# Reshaping a nanobody against a Rhodobacterales lysozyme

Our target, a Rhodobacterales lysozyme or possibly one domain of it: MANERQLDRCLASPVEIPVNTKIAMMAWSWNVGVGAACRSTLVRKVNAGDLLGACHELPRWNRAGGRVIRGLSNRRGAERKLCLSGLG

Our starting nanobody: QVQLVESGGGVVQPGRSLRLSCAASGSTSNIRIMGWYRQAPGKQRELVASINARDGRTNYADSVKGRFTISRDNSKNTMYLQMNSLKPEDTAVYYCYALVAVRLTPYGRVTDDYWGQGTQVTVSS

Co-folded model of the target and the binder:
């Protein structure tokens, strides 16, 4: 709820964001921090109306301390599937 | 299952045009979105253009707006990318992409995505 409102302040999508897509984006933003999320290419793509491209940004968010982390990669994969499931 | 086959790639001079085709076969009635991605050497794969299979709505990367046009022939299950005014920066492997609703369960829609093999586009003088 509070995280949704913070992410919503930086979202200016010209298209309606489907529920599953929004849930995936909120879960991602919770995990990486809303500040970083709002500065992301993912949010930039949402605001350009490119929800498909935004969903495909999620796998890029799999690093900590400069290293790819398997647990983050797995989480991003699940978030990507949920994100995509709302589209079309 | 959906299979995607690209064609139309090649080597061209800057300012020229190419038309890519992507033929979809298999369980194509459940395709929700089709699109083109590209990956240049040393870069991440990026969305170039997409088309909603149901309403025909399109979307484009800023770098190709005004130069590239995506379209779909529903009767042939074929998607096209018309690439005009090509620049060296457009050099990449271009991949066809489809988002498919593969199953509806009591718990929701299950989707999957499919990729073509890629076709090389090289823009050089």
């Amino acid at each position: 709820m509070a995280n949704e409102r913070q992410l919503d302040r930086c979202l200016a999508s010209p298209v309606e964001i489907p529920v599953n897509t929004k849930i995936a984006m909120m879960a991602w933003s919770w995990n990486v921090g809303v500040g970083a999320a709002c500065r992301s290419t993912l949010v930039r793509k949402v605001n350009a109306g490119d929800l498909l491209g935004a969903c495909h940004e999620l796998p890029r968010w799999n690093r900590a301390g400069g290293r790819v982390i398997r647990g983050l990669s797995n989480r991003r994969g699940a978030e990507r599937k949920l994100c995509l499931s709302g589209l079309g | 299952q959906v299979q995607l086959v690209e064609s139309g790639g090649g080597v061209v001079q800057p300012g020229r045009s190419l038309r890519l085709s992507c033929a979809a076969s298999g369980s194509t009635s459940n395709i929700r979105i089709m699109g083109w991605y590209r990956q240049a050497p040393g870069k991440q794969r990026e969305l170039v253009a997409s088309i909603n299979a149901r309403d025909g709505r399109t979307n484009y990367a800023d770098s190709v707006k005004g130069r590239f046009t995506i379209s779909r022939d529903n009767s042939k299950n074929t998607m096209y990318l018309q690439m005009n005014s090509l620049k060296p920066e457009d050099t990449a492997v271009y991949y066809c992409y489809a988002l498919v609703a593969v199953r509806l369960t009591p718990y929701g829609r299950v989707t999957d995505d499919y990729w073509g093999q890629g076709t090389q586009v090289t823009v050089s003088s």

The site was largely helical, offering the target's hydrophobic Leu52, Leu84 and Leu87, its polar His56 and Arg80, and loop residues Gly49, Asp50 and Gly88. The nanobody met it with all three CDR loops and some framework. Both chains are numbered sequentially, without an antibody scheme.

Every structure and binding change here was computed, not measured. Each candidate made replacements in the incumbent, the best nanobody so far.

## 1. Positions 59 and 113

We began with asparagine 59 to histidine and aspartate 113 to glutamate. In CDR2, Asn59 had hydrogen-bonded to the target's Gly49 backbone and touched Asp50; in CDR3, Asp113 had formed a salt bridge with target Arg80.

Predicted affinity improved, giving a new incumbent. His59 kept only the Asp50 contact. Glu113 retained the bridge and, presumably through its extra length, reached target Leu84 and hydrogen-bonded to His56, which lost its bond to binder Tyr97.

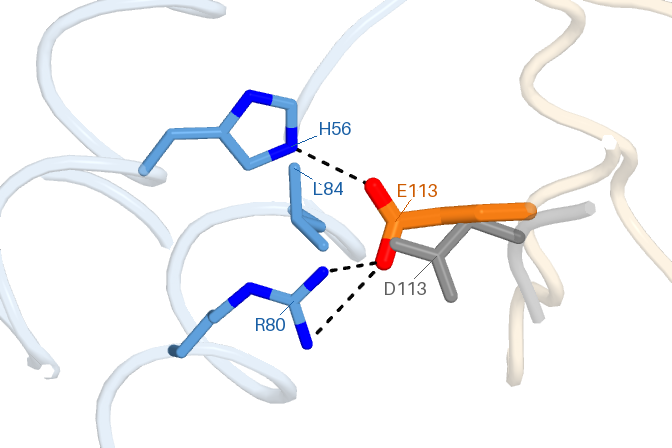
Aspartate 113 to glutamate, old side chain gray and new orange, with target His56, Arg80 and Leu84 in blue. The close-ups each come from a single predicted structure, whose polar contacts are dashed; the text follows the consensus of the predictions, so the two can differ.

## 2. Positions 97 and 111

Next came tyrosine 97 to valine and threonine 111 to leucine, both in CDR3. Tyr97 had rested against target Leu52 and His56, while Thr111 grazed Lys81, Leu84 and Ser85.

This candidate's predicted binding was far weaker than the incumbent's. No reliable pose emerged. Valine may have left a hollow where the ring sat, though either replacement could be responsible.

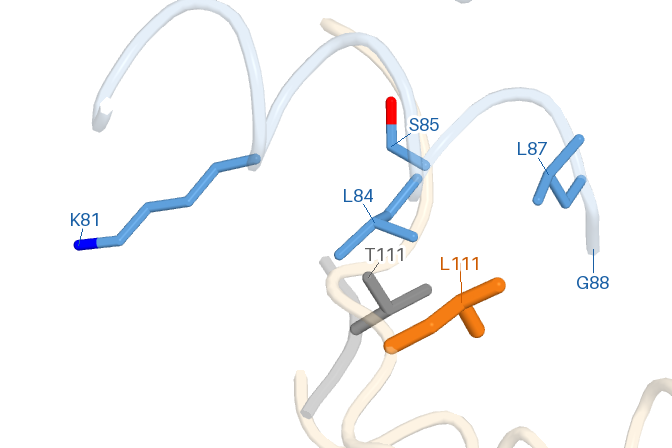
Threonine 111 to leucine, near target Leu84 and Ser85.

## 3. Positions 52 and 108

We tried asparagine 52 to leucine in CDR2 and glycine 108 to glutamate in CDR3. The originals had only brushed target Gly88 and Asn20, respectively.

When these were modeled, the complex was destabilized. Neither newcomer found a lasting partner, and the binder's Ile33 and Arg109 lost contacts near the target's tail, suggesting shifted loops.

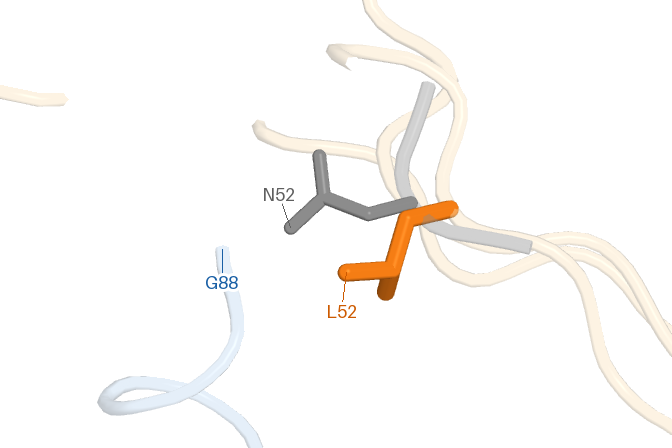
Asparagine 52 to leucine, near target Gly88.

## 4. Position 33

In CDR1 we changed isoleucine 33 to tyrosine. Ile33 had leaned on target Leu87 and Gly88.

Under this replacement, interaction was predicted to be favored, and the candidate became the incumbent. Tyr33 spanned target Leu52 and Leu87, while binder Leu99 also reached Leu87 and Ala101 reached Gly88. The broad ring probably covered the hydrophobic patch better.

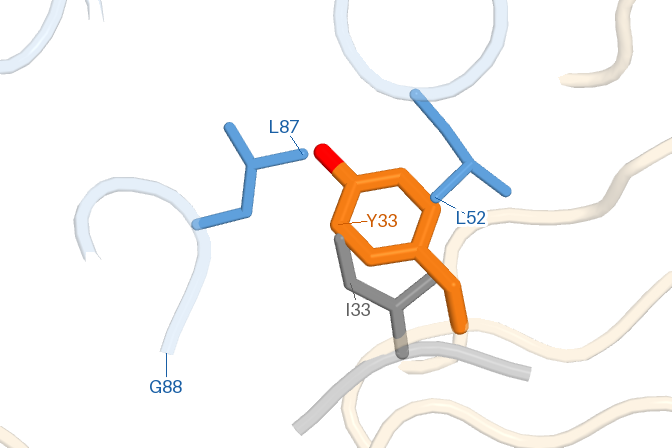
Isoleucine 33 to tyrosine, with target Leu52, Leu87 and Gly88.

## 5. Positions 32 and 59

Here we paired arginine 32 to serine with histidine 59 to asparagine. Arg32, in CDR1, had lain against target Gly88 and bonded to its backbone. His59 by now bonded to the target's Ala48 backbone and touched Gly49 and Asp50.

Computed affinity was reduced. Ser32 still touched Gly88, and Asn59 touched Asp50, but both hydrogen bonds vanished, a plausible cost of shorter side chains.

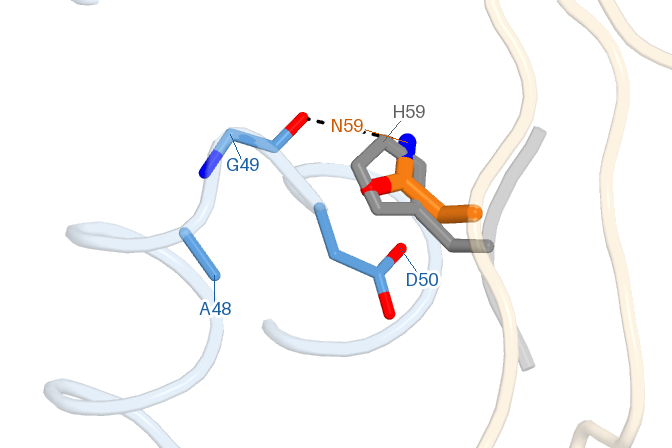
Histidine 59 to asparagine, beside target Ala48, Gly49 and Asp50.

## 6. Positions 50 and 111

We combined serine 50 to aspartate, in CDR2, with threonine 111 to tyrosine. Ser50 had skimmed the target's Asp50 and Leu52, and Thr111 its Leu84, Ser85 and Gly88.

Binding was predicted to fall far below the incumbent's, with no dependable pose. Repulsion between the neighboring aspartates was one possibility, crowding by tyrosine another.

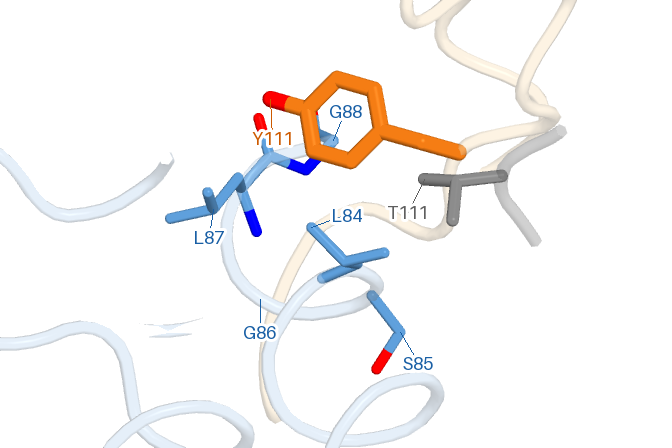
Threonine 111 to tyrosine, overlaid on the incumbent's pose near target Leu84 through Gly88.

## 7. Positions 33 and 99

Then came tyrosine 33 to phenylalanine and leucine 99 to tyrosine. Tyr33 had covered target Leu52 and Leu87, and Leu99, in CDR3, had nestled against Leu84 and Leu87.

The modeled complex was severely destabilized, its arrangement uncertain. A larger, more polar residue at 99 may have fitted poorly among leucines, although the missing hydroxyl at 33 could also have mattered.

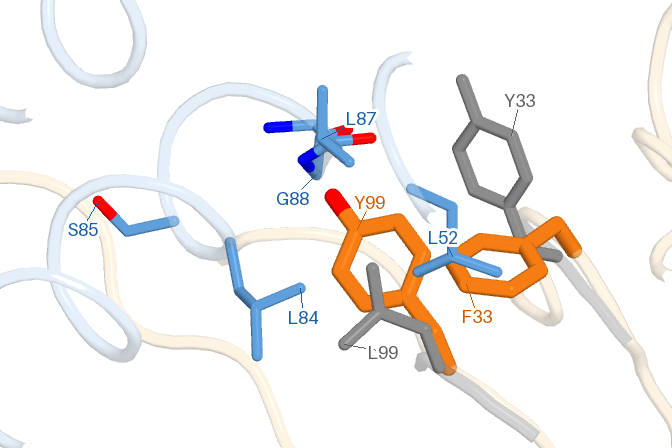
Leucine 99 to tyrosine and tyrosine 33 to phenylalanine, overlaid on the incumbent's pose with target Leu52, Leu84 and Leu87.

## 8. Position 111

We changed threonine 111 to asparagine, at a position that only grazed target Leu84, Ser85 and Gly88.

The prediction disfavored this interaction. Asn111 bonded to the Leu84 backbone, but binder Ala101 and Arg109 came away from Gly88, perhaps outweighing that gain.

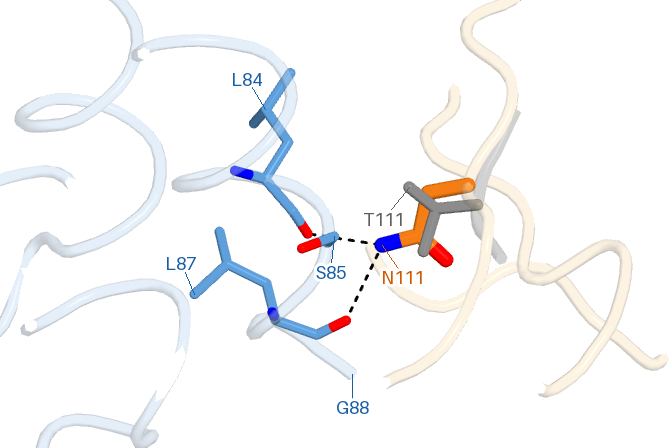
Threonine 111 to asparagine, near target Leu84, Ser85 and Gly88.

## 9. Position 101

In CDR3 we tried alanine 101 to valine. Ala101 had sat against target Gly88.

Predicted affinity dropped. Val101 kept that contact, but the binder's Arg32 and His59 lost their hydrogen bonds to the target's backbone. The added bulk may have nudged the nanobody out of position.

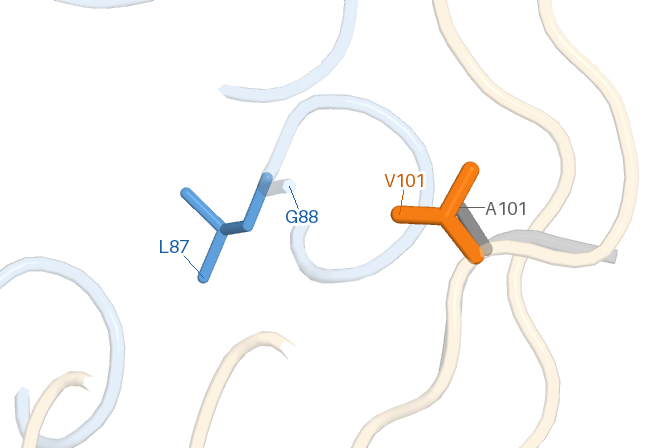
Alanine 101 to valine, with target Leu87 and Gly88.

## 10. Positions 59 and 109

We paired histidine 59 to tyrosine with arginine 109 to tryptophan, in CDR3. His59 had engaged target Ala48, Gly49 and Asp50; Arg109 had touched Gly88.

Computed binding was stronger, making this the incumbent. Tyr59 lay against Gly49 and Asp50, bonding to the Gly49 backbone, and Trp109 covered Gly88. Binder Tyr107 gained a backbone hydrogen bond to target Asn20. Flat rings can suit exposed glycine backbone, though neither replacement could claim the credit alone.

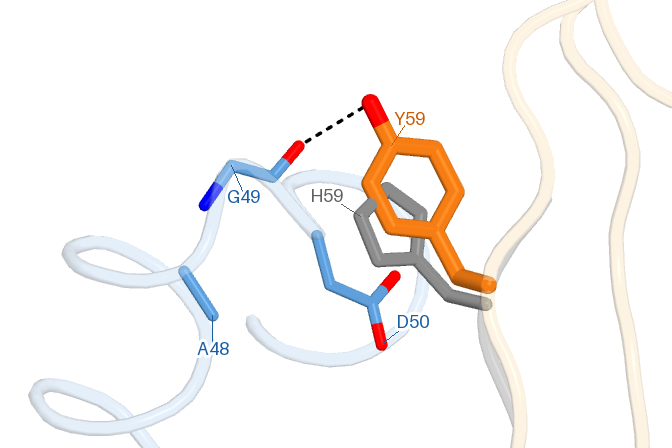
Histidine 59 to tyrosine, beside target Ala48, Gly49 and Asp50.

## 11. Position 111

We revisited threonine 111 to asparagine in the new incumbent, where Thr111 still skimmed target Leu84, Ser85 and Gly88.

The modeled complex was destabilized. Asn111 again bonded to the Leu84 backbone, but binder Arg32 lost its bond to Gly88, and Leu99 left Leu87. Once more, a new hydrogen bond apparently came at its neighbors' expense.

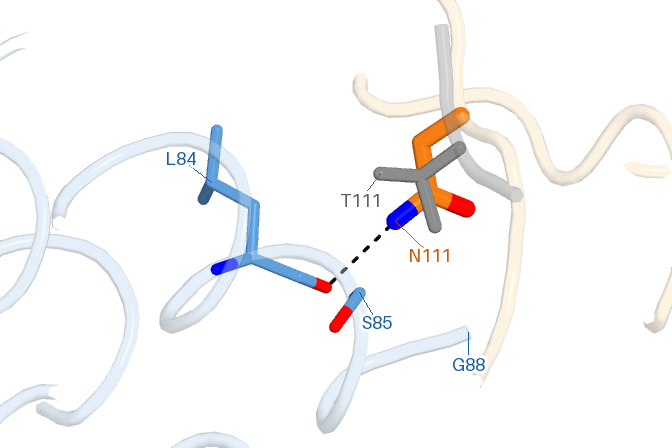
Threonine 111 to asparagine, with target Leu84, Ser85 and Gly88.

## 12. Position 32

Next was arginine 32 to threonine. Arg32 had both touched and hydrogen-bonded to target Gly88.

Interaction was predicted to be strongly disfavored. Thr32 still touched Gly88 but bonded to the Leu87 backbone instead, while binder Tyr59 lost its hold on target Gly49. The short side chain may have drawn the nanobody into a poorer position.

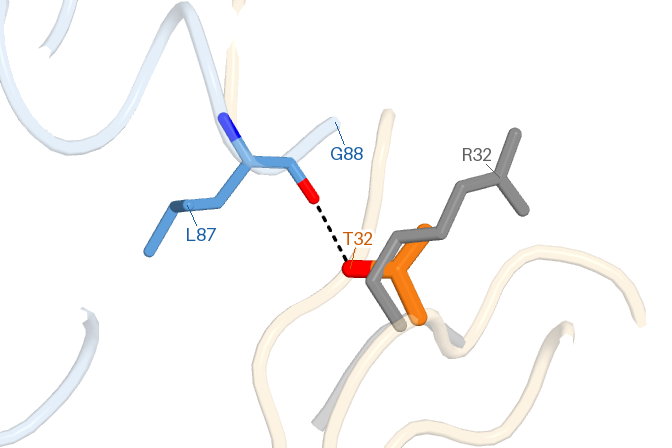
Arginine 32 to threonine, with target Leu87 and Gly88.

## 13. Positions 57 and 59

In CDR2 we combined arginine 57 to serine and tyrosine 59 to phenylalanine. Arg57 had brushed target Ala48; Tyr59 had bonded to Gly49 and touched Asp50.

Expected affinity declined. Ser57 made no stable contact, and Phe59 touched Ala48 and Asp50 without the Gly49 bond. That suggested a role for tyrosine's hydroxyl, though it was not tested alone.

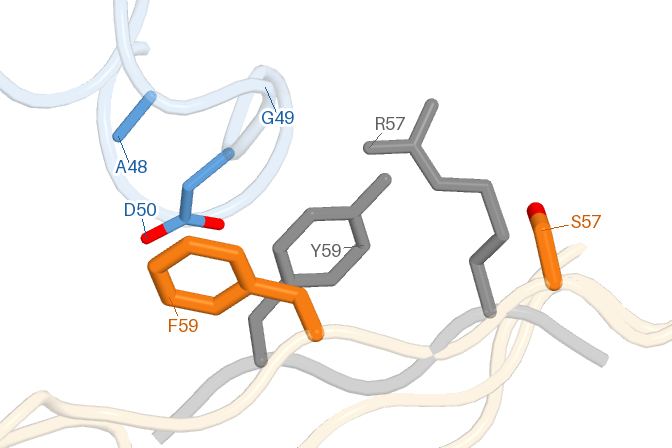
Tyrosine 59 to phenylalanine and arginine 57 to serine, near target Ala48, Gly49 and Asp50.

## 14. Position 113

We returned glutamate 113 to aspartate. Glu113 had engaged target His56, Arg80 and Leu84.

Predicted binding was much weaker than the incumbent's. Asp113 kept only the Arg80 salt bridge, and binder Tyr59 slipped off target Gly49. With charge unchanged, this pointed to glutamate's reach.

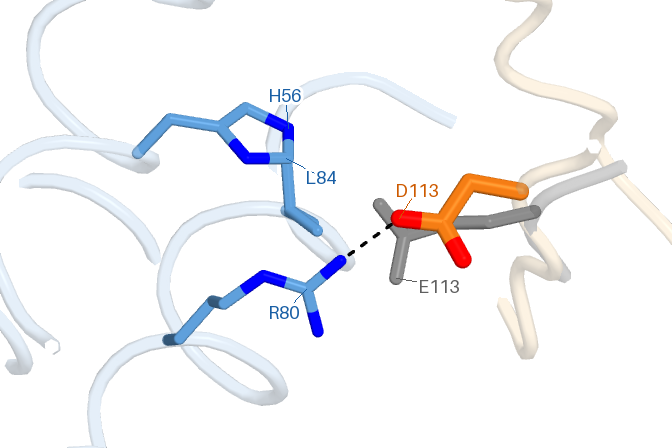
Glutamate 113 to aspartate, with target His56, Arg80 and Leu84.

## 15. Positions 32 and 33

We tried arginine 32 to glutamate with tyrosine 33 to valine. Arg32 had held target Gly88, and Tyr33 had spanned Leu52 and Leu87.

In the model, the complex was greatly destabilized and found no convincing pose. Glutamate cannot donate hydrogen bonds as arginine does, and valine probably covered too little of the leucines.

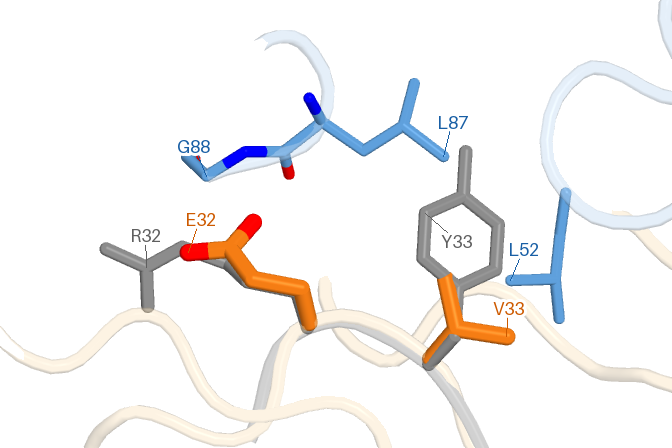
Arginine 32 to glutamate and tyrosine 33 to valine, overlaid on the incumbent's pose with target Leu52, Leu87 and Gly88.

## 16. Positions 50 and 54

In CDR2 we paired serine 50 to lysine with arginine 54 to tyrosine. Ser50 had grazed target Asp50 and Leu52, and Arg54 had grazed Gly88.

The prediction heavily disfavored interaction, leaving the pose unresolved. Such faint original contacts explained little, although lysine may have lacked room.

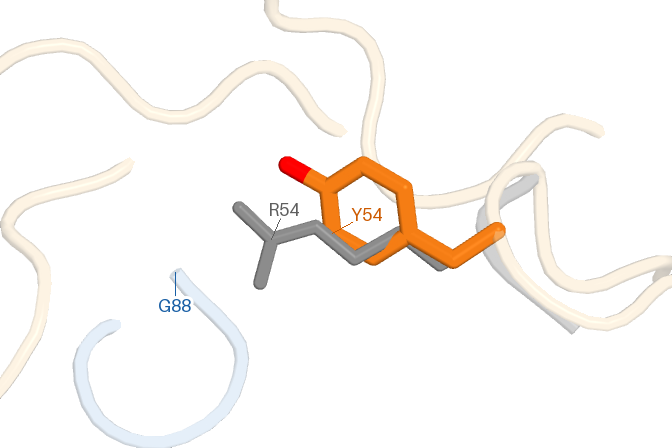
Arginine 54 to tyrosine, overlaid on the incumbent's pose near target Gly88.

## 17. Positions 33 and 109

Then came tyrosine 33 to asparagine and tryptophan 109 to tyrosine. Tyr33 had covered target Leu52 and Leu87, and Trp109 had covered Gly88.

Computed affinity fell sharply. Tyr109 kept Gly88 and added a backbone-to-backbone bond with target Ser85, whereas Asn33 scarcely reached Leu52. Lost hydrophobic cover seemed the likelier cause.

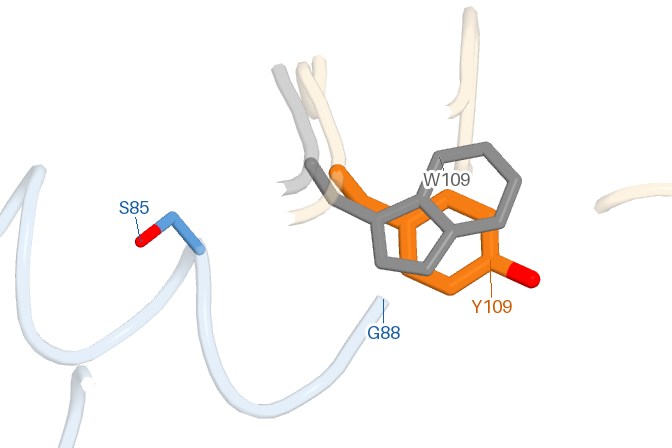
Tryptophan 109 to tyrosine, with target Ser85 and Gly88.

## 18. Positions 32 and 97

We combined arginine 32 to lysine and tyrosine 97 to aspartate. Arg32 had bonded to target Gly88, while Tyr97 rested on Leu52 and His56.

This candidate was predicted to bind far more weakly, with no trustworthy pose. Trading a ring for a charge beside leucine was probably costly, though lysine may have contributed.

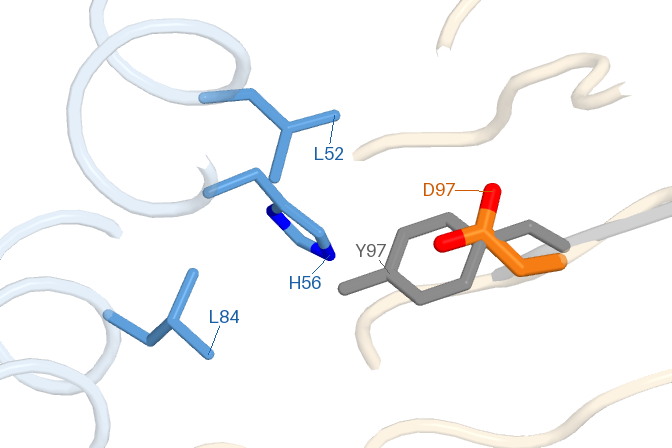
Tyrosine 97 to aspartate, overlaid on the incumbent's pose with target Leu52, His56 and Leu84.

## 19. Positions 32 and 111

We paired arginine 32 to leucine with threonine 111 to histidine. Arg32 had held target Gly88; Thr111 had brushed Leu84, Ser85 and Gly88.

The modeled complex was about as stable as before, so the incumbent stayed. Leu32 touched Leu87 and Gly88, and His111 met Leu84 and Ser85 and bonded to the Leu87 backbone. Binder Tyr33 and Leu99 lost Leu87, however, and Gln44 released target Arg60. Gains and losses apparently canceled.

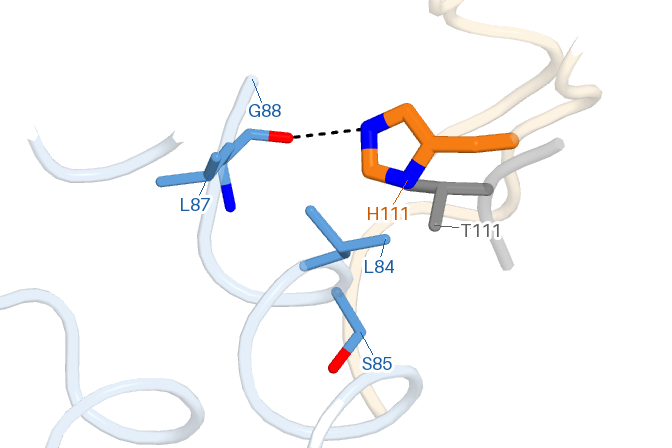
Threonine 111 to histidine, with target Leu84, Ser85, Leu87 and Gly88.

## What this target wants

The best design was candidate 10: QVQLVESGGGVVQPGRSLRLSCAASGSTSNIRYMGWYRQAPGKQRELVASINARDGRTYYADSVKGRFTISRDNSKNTMYLQMNSLKPEDTAVYYCYALVAVRLTPYGWVTDEYWGQGTQVTVSS

It carried Tyr33, Tyr59, Trp109 and Glu113 forward and was predicted to bind far better than the start, with moderate confidence in its interface.

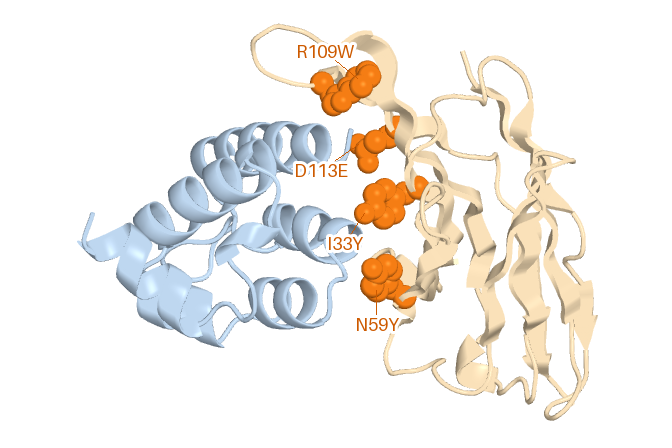
The final complex, target pale blue and nanobody pale orange, with side chains that differ from the start as orange spheres.

The predictions favored hydrophobic cover for the target's Leu52, Leu84 and Leu87, supplied by tyrosines at binder positions 33 and 97 and leucine at 99. At 113 they favored an acid long enough to reach both His56 and Arg80. Around the target's loop glycines, they favored Tyr59 against Gly49, with Arg32, a small Ala101 and Trp109 against Gly88. Framework residues Tyr37, Gln44 and Asp62 added polar links to target His56, Arg60 and Arg44, respectively.

They argued against shortening Glu113, enlarging Ala101, and placing threonine at 32 or asparagine at 111. More tentatively, because these came in pairs, they disfavored small residues at 33 or 97 and either charge at 50. An added hydrogen bond was no predicted advantage when established contacts were lost along with it.